Engineer: An exposed leucine sits on a helix of our target, a putative beta-lactamase-inhibitor-like PepSY-like domain-containing protein from Salegentibacter.

The target sequence is MKRLFITGLLVFFGLTFGHAQKSELPEMVSAYVSQLFPNEKIKTVKVDKGDNWETYEIKMSGGTELSFDQNNQPTEIKCKSRIPASALPLNIAGYVTKNHPNIKIVEYEMDEEGHEVELENGDELEFDPEGNFVEMD

The starting minibinder is MSKVSPEDLKEAVEKGESYEKIGEILVELVQAGLVQQGYLHYARAKLSEETRKKVAAYLRKGLERLEKENPPEEIEKIRIDLEEIIELLEEPR

Modelled complex:
Amino acid sequence: MKRLFITGLLVFFGLTFGHAQKSELPEMVSAYVSQLFPNEKIKTVKVDKGDNWETYEIKMSGGTELSFDQNNQPTEIKCKSRIPASALPLNIAGYVTKNHPNIKIVEYEMDEEGHEVELENGDELEFDPEGNFVEMD
Amino acid sequence: MSKVSPEDLKEAVEKGESYEKIGEILVELVQAGLVQQGYLHYARAKLSEETRKKVAAYLRKGLERLEKENPPEEIEKIRIDLEEIIELLEEPR
């Protein structure tokens, strides 16, 4: 038997596991995720450096899904429970908390045309690229 | 004389700059429309609770000066952005 205690030595280097996560995700992306979703763990990471818009895709243990562009900025967040308003650009977060207090944010998307926020009641808020409110559907 | 950039916040935090310097950079980023959530949450993750509270207090004083020196309608976006940063920094972890 064994051993195979080499696997034990790899476990002893638990920092190796942490280094792998740092290698796959920029520290800014991992800090963003850990600050905003502290009760979920990263389940999968997909990296596509050839995709400038969806360079990093992350699925969390609680079902939260996030995408980041090549500049480490979030481009998509889907969450079944709640996206904290502080995850969103500052003026968008301010608009949502002021005008839709106590309604959970469940989806955020950003593209070259602007931003979209989905609330738990199904309302969709549209913002221009600068984060100015445009309309609600 | 170089222009403020979003990376300046990250660098100031990593260098252990004073809360006044970090607050200065945040005000400049807000005024330039250059705040990015990734850098903001990175700074929040690295700064101690004590430093975050000091930066928030610095930002409140900066906001008070802006409100005294400018019509409310001219600084609306800056005020909203600073208030959101202040709330984020004051939020316990």

Analyst: That leucine is the target's L90, touched by the binder's V35, Q37, D81 and I85. Every structure and outcome here is a computed estimate, presumably reasonable but never measured. Each trial is compared with the template, the best design so far.

Engineer: The first substitution is Q37Y. In binder helix 3, Q37 hydrogen-bonds to the target backbone at S86 and L88 and lies against L88, P89 and L90. What happens?

Analyst: It scores far below the template, with no reliable binding mode. A bulky tyrosine probably cannot reproduce the amide's backbone hydrogen bonds.

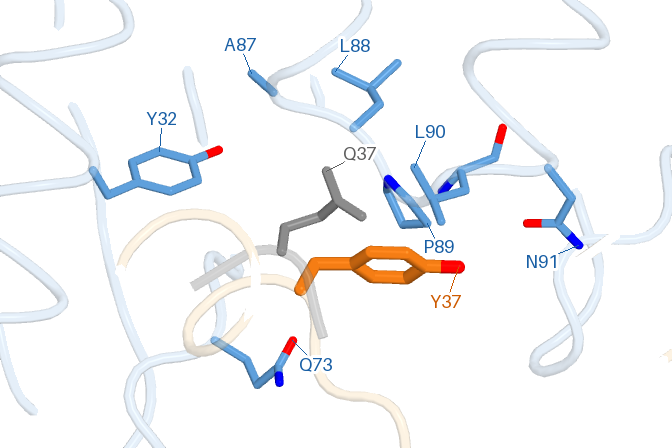
Q37Y near target L88, P89 and L90, with the old side chain gray, the new one orange and target residues blue. In every panel, a dashed line is a polar contact in that particular model; the text counts only contacts that most of the models share.

Engineer: And H41F? This helix 3 histidine touches the target's Y32, L36 and S86, hydrogen-bonding to the S86 backbone.

Analyst: The predicted effect on this template is strongly negative, and the complex becomes uncertain. Phenylalanine cannot make that hydrogen bond, which this interface may need.

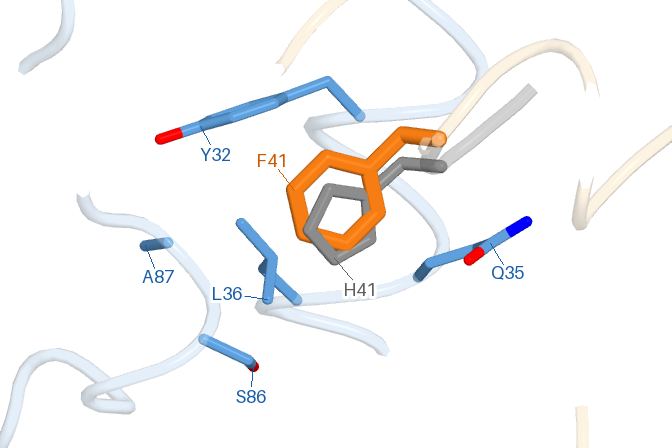
H41F near target Y32, L36 and S86.

Engineer: What about K77R, in helix 5, where the lysine just grazes the target's N91?

Analyst: The score is essentially unchanged, so the template stays. Arginine finds no lasting contact, suggesting a peripheral position.

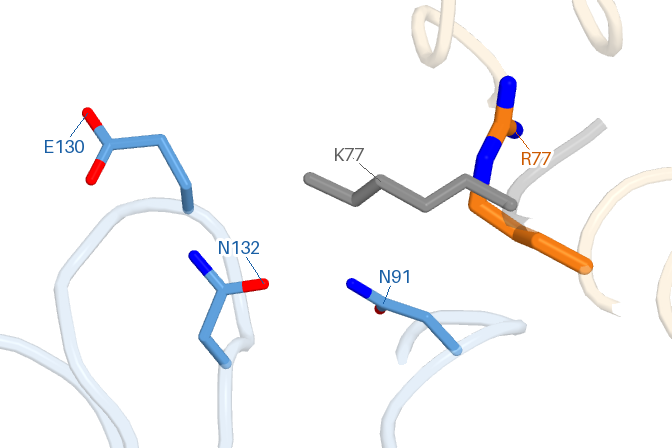
K77R near target N91, E130 and N132.

Engineer: The binder's last residue rests against the target's Q35. How does R93Y fare?

Analyst: It is inferior by the score, and the binder's placement is doubtful. Arginine's flexibility or charge may help, but its contact explains little.

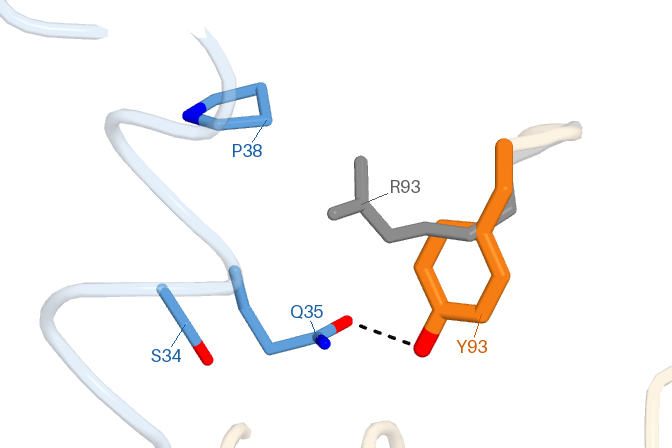
R93Y near target S34, Q35 and P38.

Engineer: K46F changes a helix 3 lysine that forms a salt bridge with the target's E27.

Analyst: That is predicted to weaken binding greatly. No trustworthy pose emerges, plausibly because a neutral ring leaves the glutamate without its charged partner.

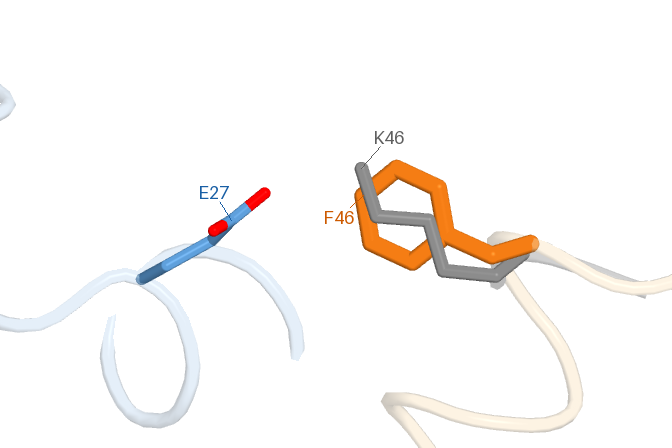
K46F near target E27, with the variant laid onto the earlier design's pose.

Engineer: And L40Q, also in helix 3? The leucine only brushes the target's L90.

Analyst: It scores far below the template, without a dependable docking. So slight a contact hardly explains that; perhaps the leucine supports the binder's own fold.

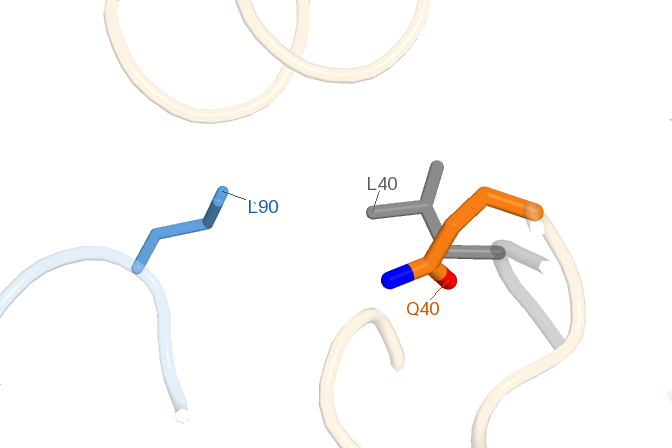
L40Q near target L90.

Engineer: What does G38T do? This helix 3 glycine makes glancing contact with the target's M28, Y32 and Q73.

Analyst: The predicted effect is positive, and it becomes the template. Threonine nestles against the target's Y32 and F68 and hydrogen-bonds to the N72 backbone. It appears to fill an empty space, offering a methyl to the rings and a hydroxyl to the loop. An unfavorable approach between binder E14 and target E27 also disappears.

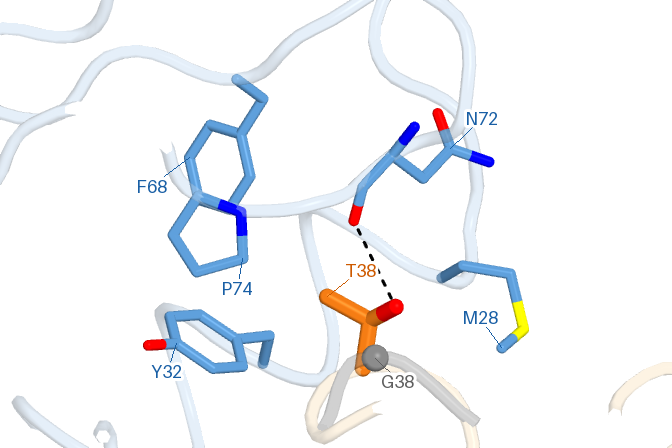
G38T near target Y32, F68 and N72.

Engineer: With T38 in place, what about Y42A? The helix 3 tyrosine lies against the target's E27 and M28.

Analyst: It scores about level and is not kept. Alanine still reaches target M28, though it loses E27, and binder K10 loses M28. The large ring seems dispensable.

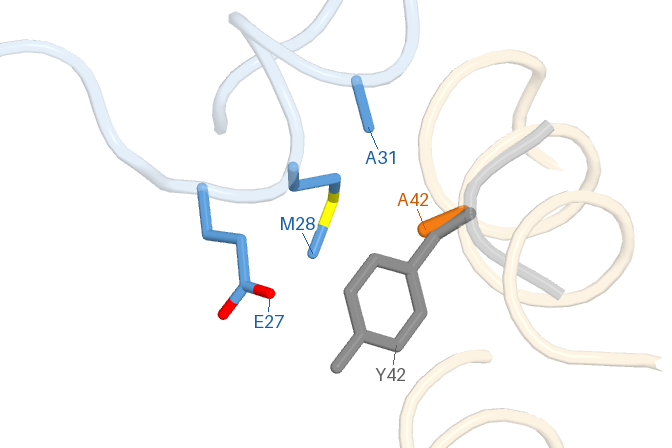
Y42A near target E27, M28 and A31.

Engineer: Q36E alters the binder loop before helix 3, where the glutamine touches the target's Q73.

Analyst: The predicted effect is neutral, so Q36 stays. Glutamate keeps the contact and hydrogen-bonds to Q73, while binder E84 leaves target G94. Either polar side chain apparently suits this spot.

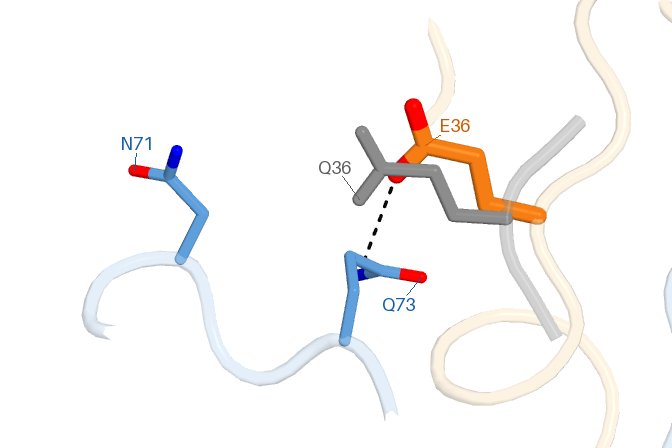
Q36E near target N71 and Q73.

Engineer: How about Y42F, at that tyrosine beside the target's E27 and M28?

Analyst: The score hardly moves, and the tyrosine stays. Phenylalanine keeps both contacts, although binder E14 again nears the like-charged target E27. As with alanine, losing the hydroxyl seems to cost little.

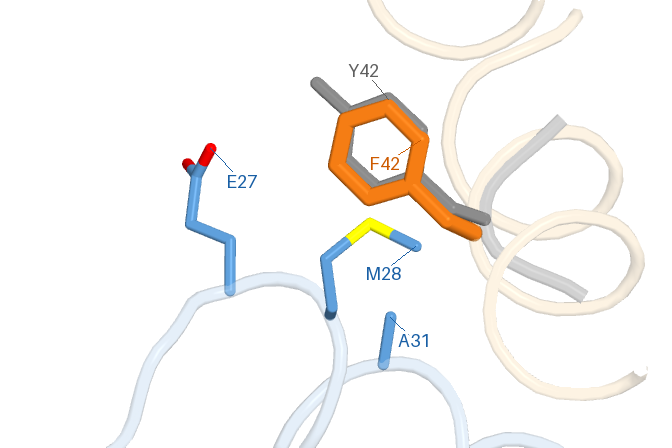
Y42F near target E27, M28 and A31.

Engineer: In helix 5, the binder's E84 sits against the target's G94. What comes of E84Q?

Analyst: It is superior by the score and is carried forward. Glutamine lies against target L90 and hydrogen-bonds to its backbone. An amide can donate to a carbonyl where a carboxylate cannot, which may explain the gain. Meanwhile, binder Q37 reaches target A87, binder E76 forms a salt bridge with target K98, and binder D81 loses a hydrogen bond to the target's N91 backbone.

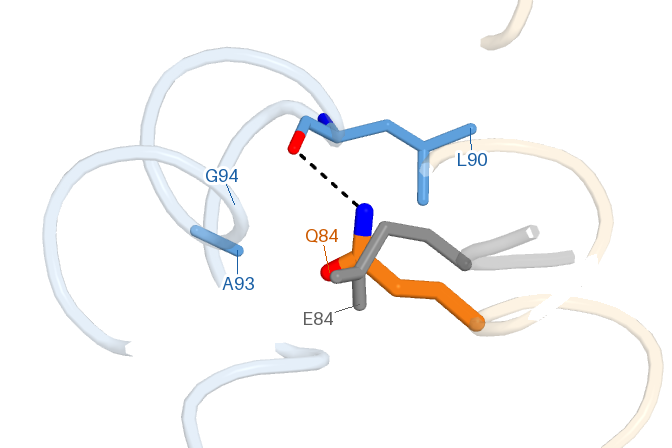
E84Q near target L90, A93 and G94.

Engineer: The template now carries G38T/E84Q, and the substitution is H41F. The histidine touches the target's Y32 and L36 and hydrogen-bonds to the S86 backbone.

Analyst: This time it is predicted to strengthen binding, and F41 joins the template. The ring contacts the target's Y32, Q35, L36 and S86, and its own backbone hydrogen-bonds to Q35. Binder Q37 loses target A87 and P89, and binder A45 loses target Q35.

Perhaps the hydrogen bonds from T38 and Q84 now hold the binder in place, making histidine's expendable and letting a more hydrophobic ring pay off. Nothing separates which earlier substitution permits the reversal.

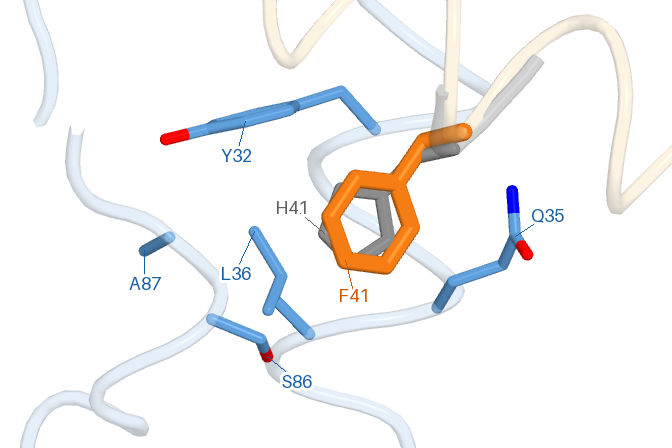
H41F near target Y32, Q35, L36 and S86.

Engineer: What about Q84V? The glutamine touches the target's L90 and hydrogen-bonds to its backbone.

Analyst: Valine scores below the template. It still touches L90, and binder Q37 regains target P89, but the hydrogen bond is gone. Both glutamate and valine lack a side-chain donor, which suggests that this is glutamine's advantage.

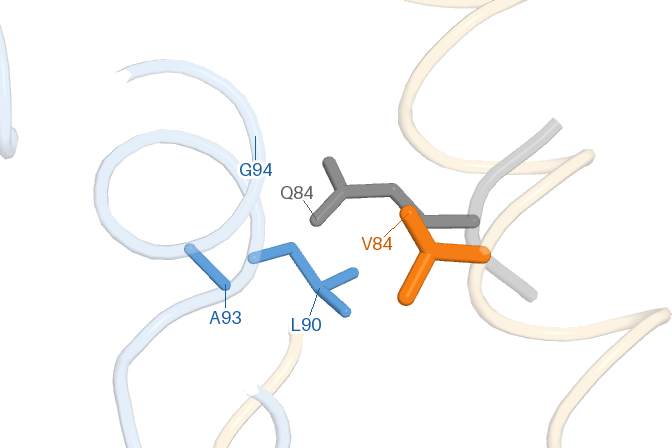
Q84V near target L90, A93 and G94.

Engineer: L88A shortens the binder's own L88, in helix 5, which has no persistent target contact.

Analyst: The predicted effect is negative. Alanine has no such contact either, so the interface offers no explanation. The leucine may brace the binder's helices.

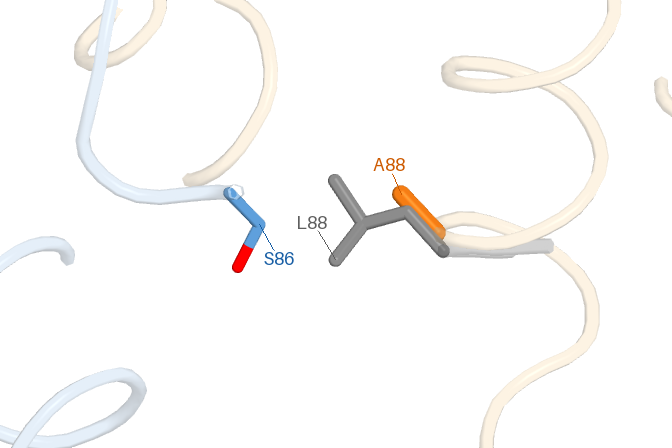
Binder L88A near target S86.

Engineer: And E76Q, at the helix 5 glutamate that forms a salt bridge with the target's K98?

Analyst: It scores much the same, and E76 remains. Glutamine only skims K98, so that bridge probably adds little and is unlikely to account for the gain from E84Q.

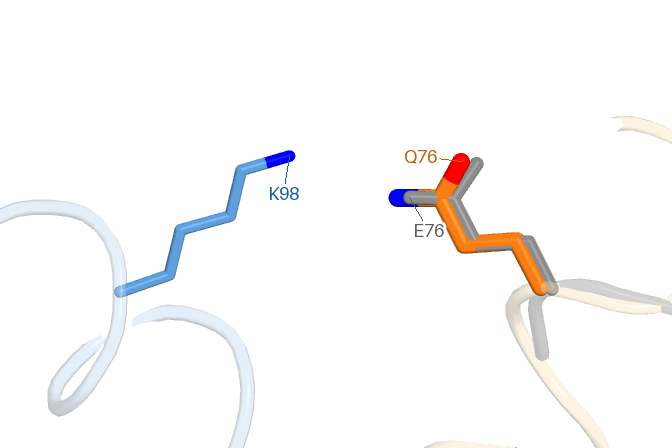
E76Q near target K98.

Engineer: How does F41L do? The phenylalanine contacts the target's Y32, Q35, L36 and S86, with its backbone hydrogen-bonded to Q35.

Analyst: It is far inferior by the score. Leucine keeps those interactions except the one with S86. Histidine and phenylalanine both reach that residue, so a flat ring may fill this hollow better than a branched chain.

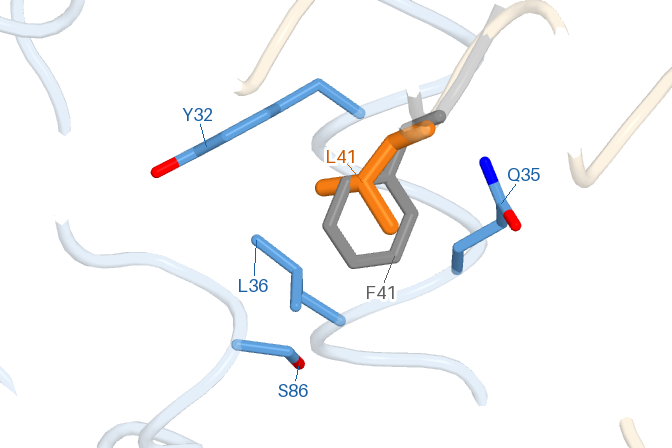
F41L near target Y32, Q35, L36 and S86.

Engineer: Which design comes out best overall?

Analyst: The one carrying G38T/H41F/E84Q, which scores far above the start and has a confidently predicted interface.

Its sequence is MSKVSPEDLKEAVEKGESYEKIGEILVELVQAGLVQQTYLFYARAKLSEETRKKVAAYLRKGLERLEKENPPEEIEKIRIDLEQIIELLEEPR

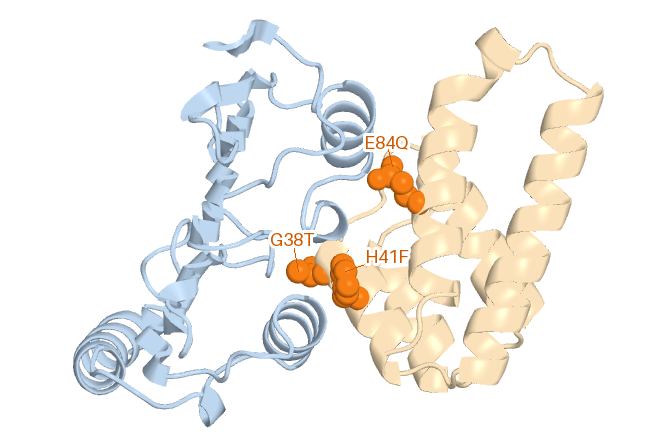
The final complex, with the target pale blue, the binder pale orange and side chains that differ from the start as orange spheres.

Engineer: So what does this target want from a binder?

Analyst: The predictions favor hydrogen bonds to the target's backbone, set beside close nonpolar contact. On the binder, that means glutamine at 37 for the target's S86, threonine at 38 for its N72 and Y32, and glutamine at 84 for its L90. With those present, phenylalanine is preferred at binder position 41, against the target's Y32 and L36. Lysine at binder position 46 suits the target's E27.

Binder positions 36, 42, 76 and 77 tolerate the substitutions tried. The predictions argue against tyrosine at 37 or 93, phenylalanine at 46, leucine at 41 and valine at 84. They also favor keeping the binder's L40 and L88, however little of the target those leucines touch.